Designing a nanobody against a thioredoxin domain-containing protein

The target is a thioredoxin domain-containing protein from Cystobacterineae: MPLRRDIPLFQLATEDGHERGTRKAWQRREMVVALLHANCEDCQRLHAELEALAPGWHEEEVEAFTVMMPGQPGEPVLPGALKDEQGTVTWKLSECFGRVPGTAVVAVASRFGELYGVVEVHGQPTARVLAEALEWLDLAQRQCGECSAPLWD

The starting nanobody, numbered sequentially rather than by an antibody scheme: QVQLVESGGGLVQAGGSLRLSCAASGATLEDLITTWFRQAPGKEREFVAAVVKNSDITTYLPSVKGRFTISRDNAKNTVYLQMSSLKPEDTAVYYCGGSTTDSLSNPAAFDYWGQGTQVTVSS

This is the structural model for those sequences.
Amino acid sequence: MPLRRDIPLFQLATEDGHERGTRKAWQRREMVVALLHANCEDCQRLHAELEALAPGWHEEEVEAFTVMMPGQPGEPVLPGALKDEQGTVTWKLSECFGRVPGTAVVAVASRFGELYGVVEVHGQPTARVLAEALEWLDLAQRQCGECSAPLWD
Amino acid sequence: QVQLVESGGGLVQAGGSLRLSCAASGATLEDLITTWFRQAPGKEREFVAAVVKNSDITTYLPSVKGRFTISRDNAKNTVYLQMSSLKPEDTAVYYCGGSTTDSLSNPAAFDYWGQGTQVTVSS
């Protein structure tokens, strides 16, 4: 069943001012987009898991983005996460994912921006969230609608 | 006292196969998330494959999926990593980690570690 949902393009900065966005990954890397709270233990744990995966994912043609949803002043930051201070990216991503803004999720999109899966962070163990996201990532990387040659091992 | 012991590493030609074993004592591996990590020279320890506690759910680094298979034999209290179609890029020290917490990929959150076993894939 075709999903007519593409993730929105975005560009955000980390706390220390480094900008990252989906355009650099476009057509080159599958995308794992986590939409997380800074002051939530489940979100902090998940972010630490994604940060541990990210170096190996770069070599696997996967780009991970942690988008830190707007929070209260003085809340901790997720190290290396992208700040969405005005909530604009949070709102657009939540709408694309079919979730209420503020719902913590991990989403997987192809390098062409096609949404493959959305996994909710709360209500299940972090290990299960990651396992499900990795299954969506595997599916996205195996799909090649424009070529017949395997791109994966 | 929990101990994890890896075995099965060695030197192999590209395209070859190896089976790594992680045998546990002092803990039941079915009750842990068991993850294989690897560390190539000059790189940080990286996730390879995991089997989730109390389930048959497995997950893999994308580049090894289809080539590597993780499995758990509860009767032998052992986790295996069957590696096939090996490439020089797979050369690393492979570590078995066990987590009592809700972590599958973050090495800092793992409670138990084996000593590591060297896998060298020659071209």

Every structure here is computed, and every binding outcome is inferred from those structures, not measured.

1. Problem: What does S105Y, in the binder's CDR3, do to the starting design? Solution: The variant is predicted to bind far more weakly, so the start remains the incumbent, the best design so far. Ser105 hydrogen-bonds to target Glu49 and rests against target Leu53. With tyrosine, no reliable binding pose emerges, which suggests too little room for a ring.

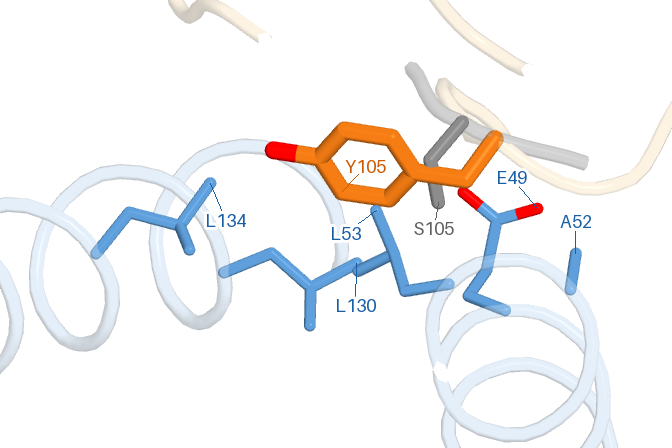
S105Y near target Glu49 and Leu53, with the old side chain gray, the new one orange and target residues blue. Only one of the repeated predictions is pictured each time, with dashes for its possible hydrogen bonds; the discussion ignores those that don't recur across predictions.

2. Problem: How does V52L + L104I, spanning CDR2 and CDR3, fare? Solution: It is predicted to bind more tightly and becomes the incumbent. Val52 has no stable contact, whereas the longer Leu52 reaches target Ala127 and Arg128. Ile104 keeps leucine's backbone hydrogen bond to target Glu49 and its packing against Ala127 and Leu130. Binder Ile57 also settles against Arg128, and Asp102 against Ala127. Added packing plausibly helps, though neither change is tested alone.

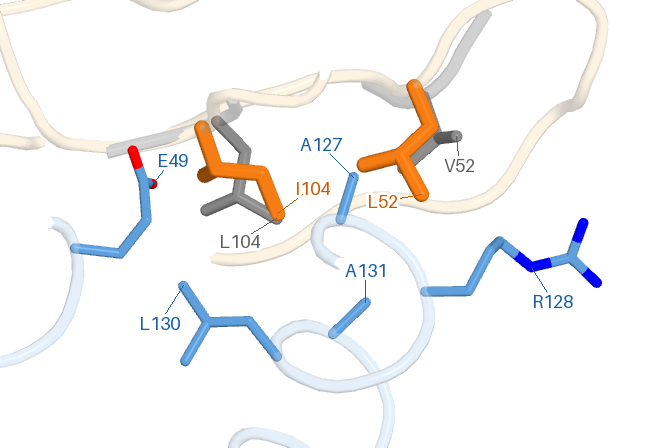
V52L + L104I beside target Ala127, Arg128 and Leu130.

3. Problem: What happens when CDR3 loses a hydroxyl through S105A? Solution: The variant is predicted to bind more tightly, and it takes over as incumbent. Ala105 retains the backbone hydrogen bond to target Glu49 and the contact with Leu53. Serine's other bonds to Glu49 go, as does one from binder Asp102 to target Thr126. A small nonpolar group beside a leucine apparently outweighs them, perhaps because burying a hydroxyl means stripping away its water.

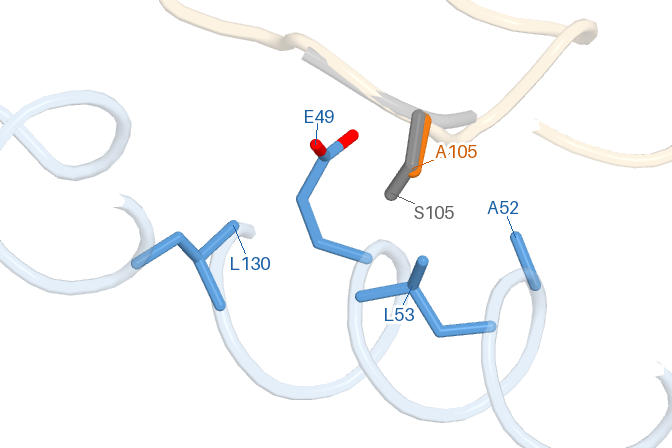
S105A beside target Glu49 and Leu53.

4. Problem: What follows from I104K in CDR3? Solution: This variant is predicted to bind much more weakly and is dropped. Ile104 lies against target Ala127 and Leu130, but with lysine the complex has no dependable pose. Placing a charge on that nonpolar patch is probably costly, even with target Glu49 nearby.

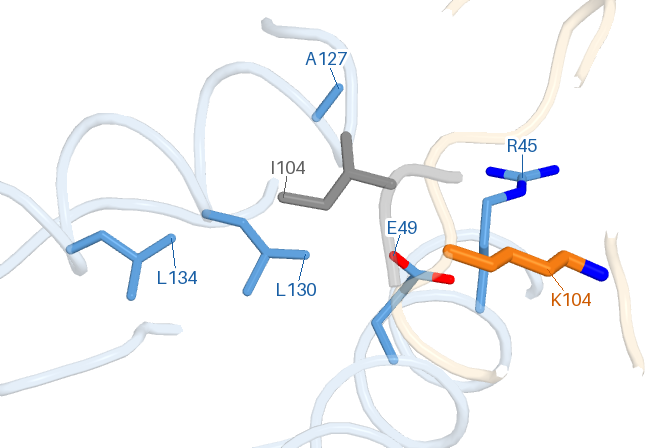
I104K laid onto the incumbent's pose, near target Glu49, Ala127 and Leu130.

5. Problem: Where does L52V + N106L, in CDR2 and CDR3, lead? Solution: To a design predicted to bind far more weakly, so the incumbent stays. Val52 touches target Ala127 but no longer Arg128. Leu106 keeps the backbone bond to target Glu49, yet packs against Ala52 instead of Ala48 and Glu49. Binder Asp102 gains contacts with target Arg45 and Thr126, evidently not enough to compensate. Either change could be responsible.

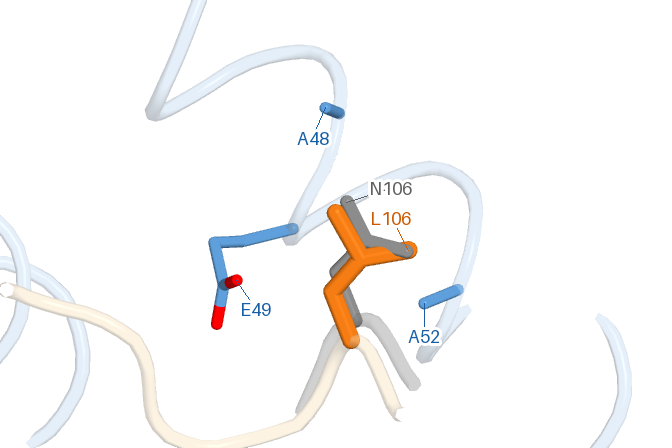
N106L beside target Ala48, Glu49 and Ala52.

6. Problem: What comes of the CDR3 pair D102R + I104N? Solution: The variant is predicted to bind much more weakly and is set aside. In the incumbent, Asp102 hydrogen-bonds to the target backbone at Thr126 and Ala127, and Ile104 covers Ala127 and Leu130. The variant finds no convincing pose. Arginine is a poor substitute for a hydrogen-bond acceptor and asparagine for a hydrophobic group, so both are suspects.

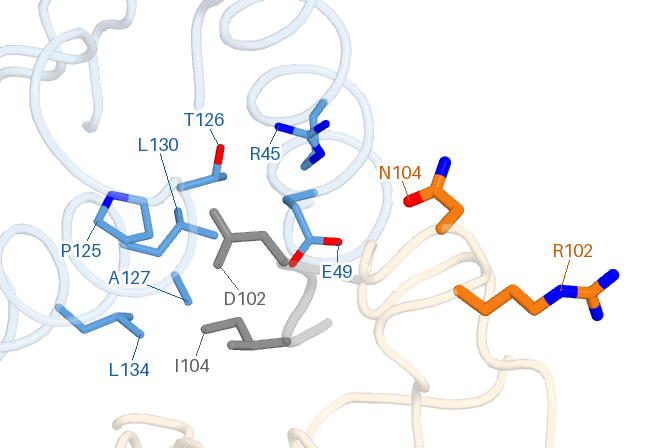
D102R + I104N laid onto the incumbent's pose, near target Arg45, Thr126, Ala127 and Leu130.

7. Problem: How does S103K + A105N + N106R, all in CDR3, compare? Solution: It is predicted to bind far more weakly, leaving the incumbent in place. All three original residues hydrogen-bond to target Glu49, and the variant cannot be placed with confidence. Positive charges might seem to suit a glutamate, but these larger side chains may disrupt the loop's close fit.

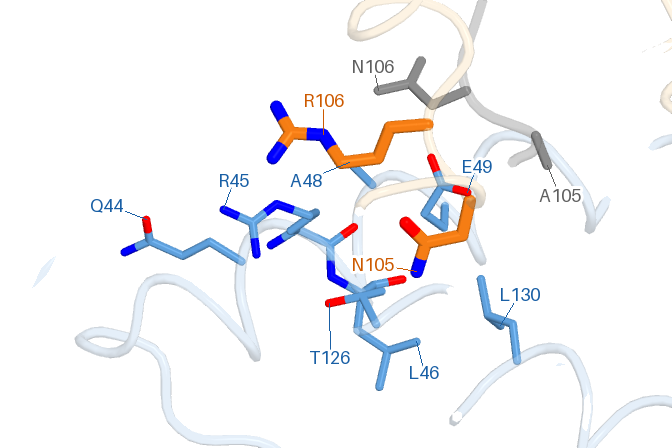
A105N + N106R laid onto the incumbent's pose, near target Arg45, Ala48 and Glu49.

8. Problem: What is the effect of T58S in CDR2? Solution: The variant is predicted to bind about as tightly as the incumbent, which stays. Threonine and serine both merely graze target Glu135, so the lost methyl group seems to matter little.

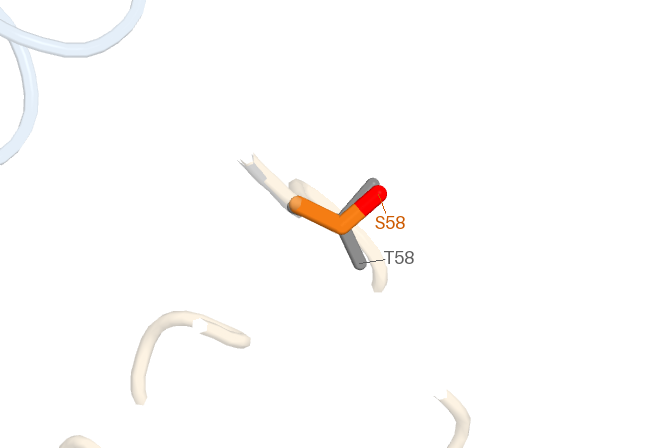
T58S, with no target residue close enough to draw.

9. Problem: What about I57S + S103G + N106L, across CDR2 and CDR3? Solution: This combination is predicted to bind much more weakly and is discarded. It removes the side chains that pack against target Arg128 (Ile57), hydrogen-bond to Glu49 (Ser103) and lie against Ala48 and Glu49 (Asn106). No trustworthy pose remains, and the losses cannot be weighed separately.

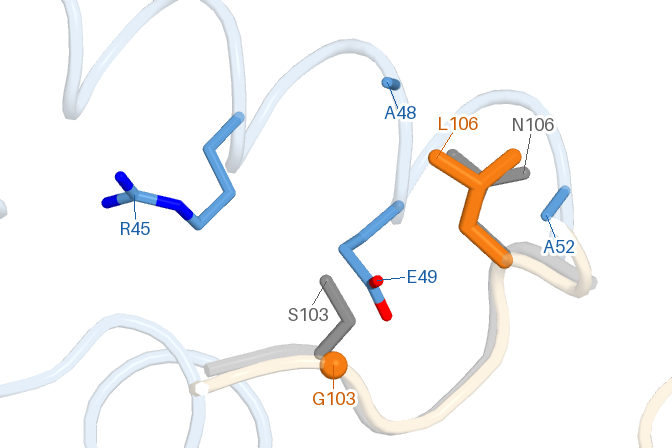
S103G + N106L near target Arg45, Ala48 and Glu49.

10. Problem: How does the CDR2 and CDR3 pairing L52Y + D102L turn out? Solution: It is predicted to bind far more weakly, and the incumbent holds. The pose is too uncertain to read. Tyrosine may crowd target Ala127 and Arg128, where Leu52 fits, and a leucine side chain cannot reproduce Asp102's hydrogen bonds to the target backbone.

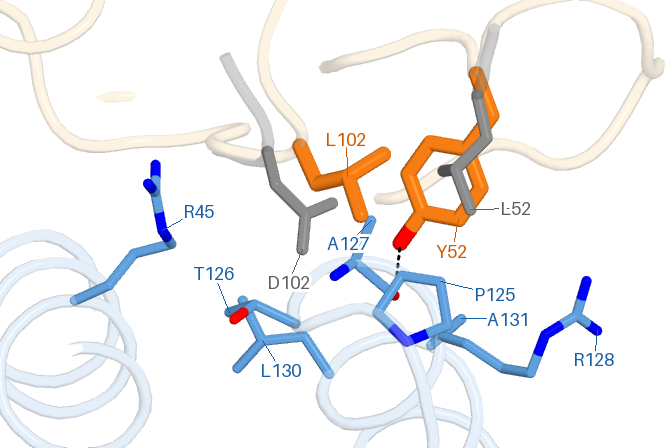
L52Y + D102L near target Thr126, Ala127 and Arg128.

11. Problem: What does T58S + T100E + T101G, in CDR2 and CDR3, produce? Solution: A variant predicted to bind more tightly, and all three changes carry forward. Ser58 only brushes target Glu135, and positions 100 and 101 have no lasting target contact before or after. Their neighbor Asp102, however, gains a salt bridge to target Arg45, a hydrogen bond to Thr126 and a backbone-to-backbone bond with Ala127. Since T58S alone was neutral, the CDR3 pair probably helps, perhaps because glycine lets the loop seat Asp102 better.

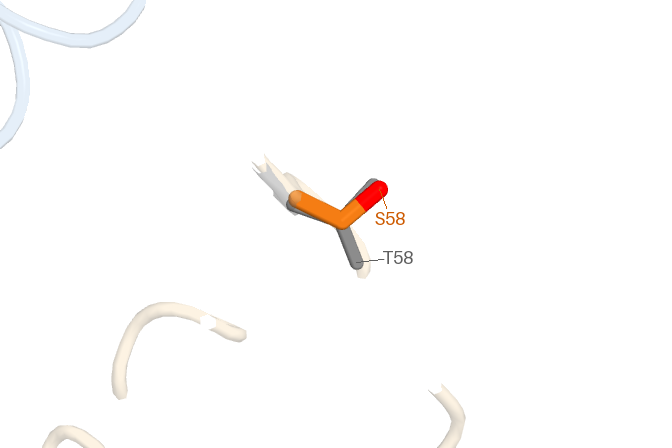
T58S, with no target residue within drawing distance.

12. Problem: What happens with E30G + S58T + N106Y, one change in each CDR? Solution: The variant is predicted to bind more weakly and is not kept. Position 30 stays out of steady contact, and position 58 still skims target Glu135. Tyr106 preserves asparagine's contacts and adds target Ala52, but binder Asp102 loses its Arg45 salt bridge and its backbone-to-backbone bond with Ala127. Framework Leu61 also slides from target Glu60 to Gly56. The ring may shift the binder, though its effect is not isolated.

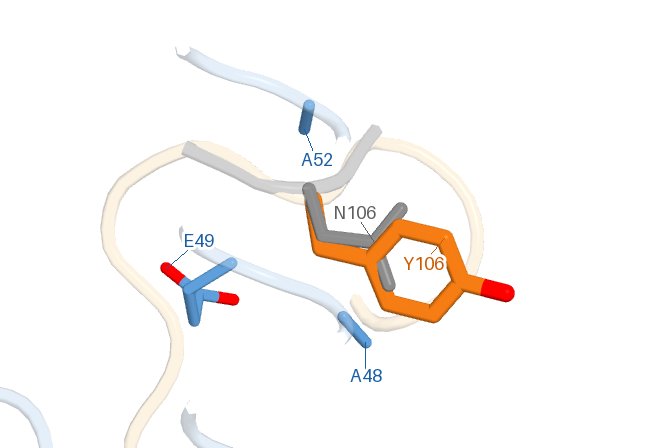
N106Y beside target Ala48, Glu49 and Ala52.

13. Problem: How do the CDR2 and CDR3 changes L52D + D102R play out? Solution: Together they are predicted to bind much more weakly, so neither is adopted. No credible pose forms. Asp52 could in principle pair with target Arg128, but it gives up leucine's nonpolar packing. Arg102 puts a positive charge where aspartate pairs with target Arg45, inviting repulsion.

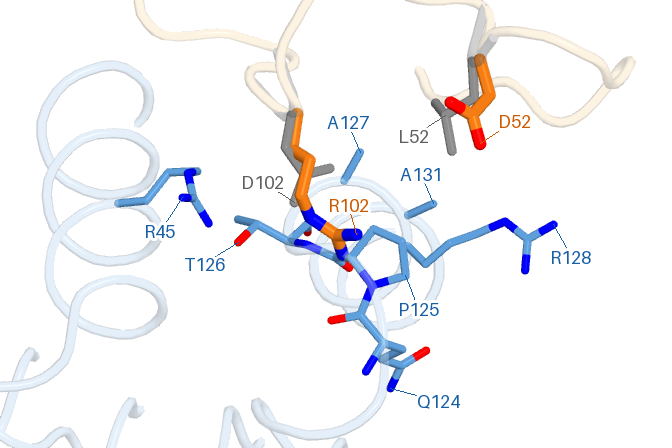
L52D + D102R laid onto the incumbent's pose, near target Arg45, Ala127 and Arg128.

14. Problem: What does A105N do by itself in CDR3? Solution: The variant is predicted to bind far more weakly, and alanine stays. Asn105 keeps alanine's contacts and adds a hydrogen bond to target Glu49. Meanwhile binder Thr59 leaves target Ala131, and Asp102 trades its backbone-to-backbone bond with Ala127 for packing. As with serine, extra hydrogen bonding here brings no predicted benefit, and the larger group may nudge the binder out of place.

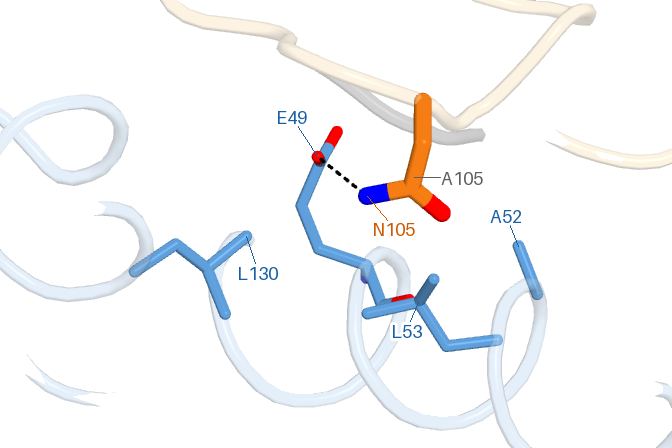
A105N beside target Glu49 and Leu53.

15. Problem: What is the result of I104Y + P107W in CDR3? Solution: The pair is predicted to bind much more weakly and is rejected. Tyr104 keeps isoleucine's contacts and extends to target Leu134, while Trp107 loses proline's faint touch on target Ala52. Binder Leu52 comes off target Arg128, Thr59 comes off Ala131, and framework Glu46 approaches the like-charged target Glu59. The added bulk seems to displace the binder.

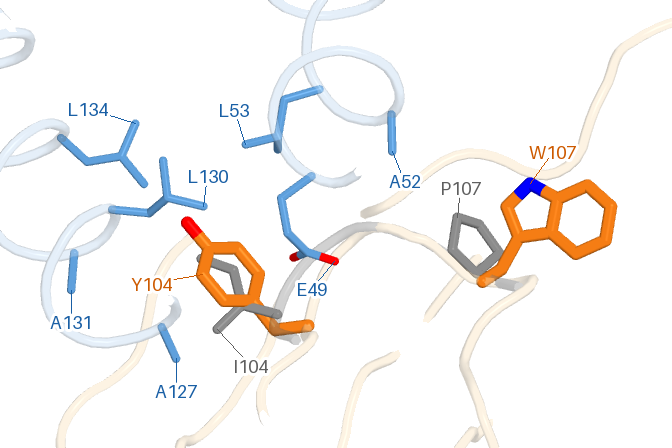
I104Y + P107W near target Ala52, Leu130 and Leu134.

16. Problem: How does I33V + D102N + S103R, in CDR1 and CDR3, perform? Solution: It is predicted to bind far more weakly, and the incumbent stands. The variant has no well-defined pose. Ile33 makes only glancing contact with target Ala127, so the other changes are likelier causes. Asn102 lacks the charge to pair with target Arg45, and Arg103 is far bulkier than the serine that bonds to Glu49.

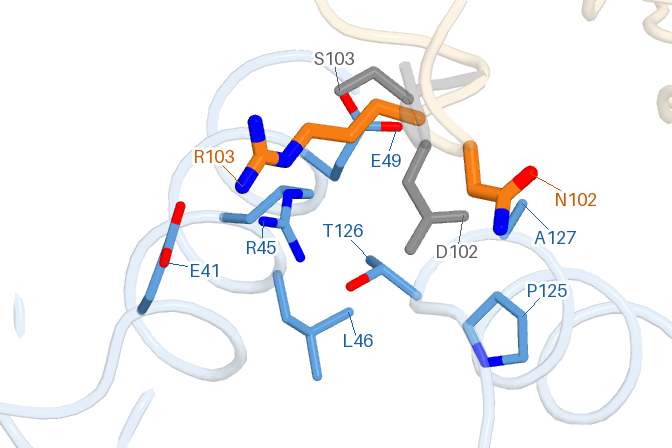
D102N + S103R laid onto the incumbent's pose, near target Arg45, Glu49 and Thr126.

17. Problem: What does A105P do in CDR3? Solution: This variant is predicted to bind much more weakly and is not retained. Ala105 packs against target Leu53 and hydrogen-bonds to Glu49 through its backbone. Proline has no backbone NH to donate and restricts the loop's shape, which may explain why no reliable pose appears.

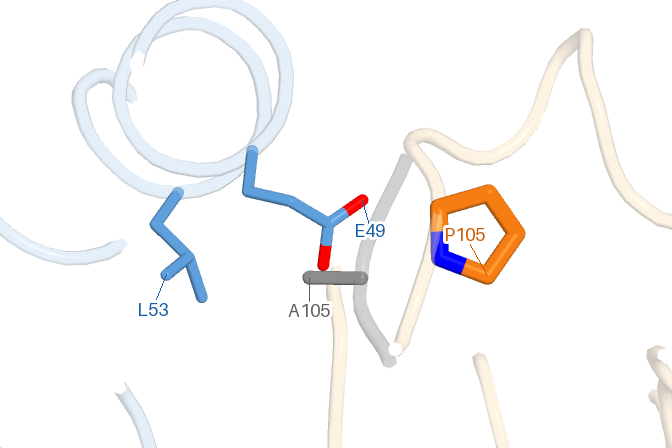
A105P laid onto the incumbent's pose, near target Glu49 and Leu53.

The best design overall is variant 11, which carries V52L + T58S + T100E + T101G + L104I + S105A. Its modelled interface is confident, and it is predicted to bind far more tightly than the start.

Its sequence: QVQLVESGGGLVQAGGSLRLSCAASGATLEDLITTWFRQAPGKEREFVAAVLKNSDISTYLPSVKGRFTISRDNAKNTVYLQMSSLKPEDTAVYYCGGSEGDSIANPAAFDYWGQGTQVTVSS

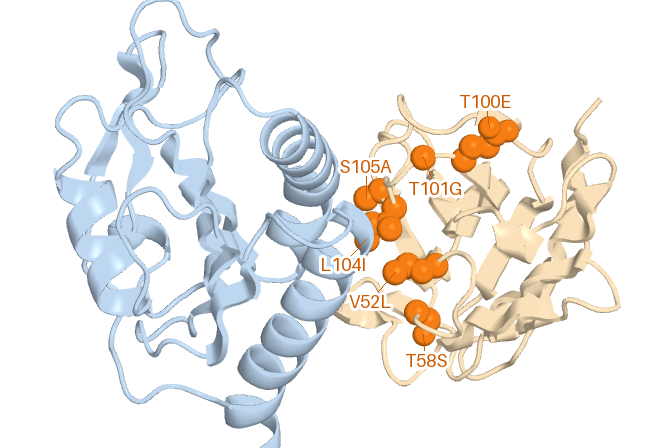
The whole final complex, with the target pale blue, the binder pale orange and side chains that differ from the start as orange spheres.

The predictions favor a compact CDR3 fitted against the target's helices. Binder Asp102 supplies a short, acidic side chain for target Arg45 and hydrogen bonds to Thr126 and Ala127, possibly helped by Glu100 and Gly101. Binder residues 103 to 106 all hydrogen-bond to target Glu49. Among them, the models prefer a small polar serine at 103, an aliphatic residue at 104 against target Ala127 and Leu130, alanine at 105 against Leu53, and asparagine at 106. The evidence is cleanest at 104 and 105, since 102, 103 and 106 change only in combinations.

In CDR2, the favored design has aliphatic Leu52 and Ile57 against target Arg128, and Thr59 against Ala131 and Leu134, while 58 accepts serine or threonine. The framework contacts are never varied: binder Phe47 on target Leu53, binder residues 61 to 63 on Glu60, and Lys65 paired with Glu135 and Asp138.

The predictions argue against losing the negative charge at 102, placing a charge at 104, putting proline or larger side chains at 105, and crowding this loop with aromatic rings. An extra local contact tends not to pay when it unsettles the rest of the interface.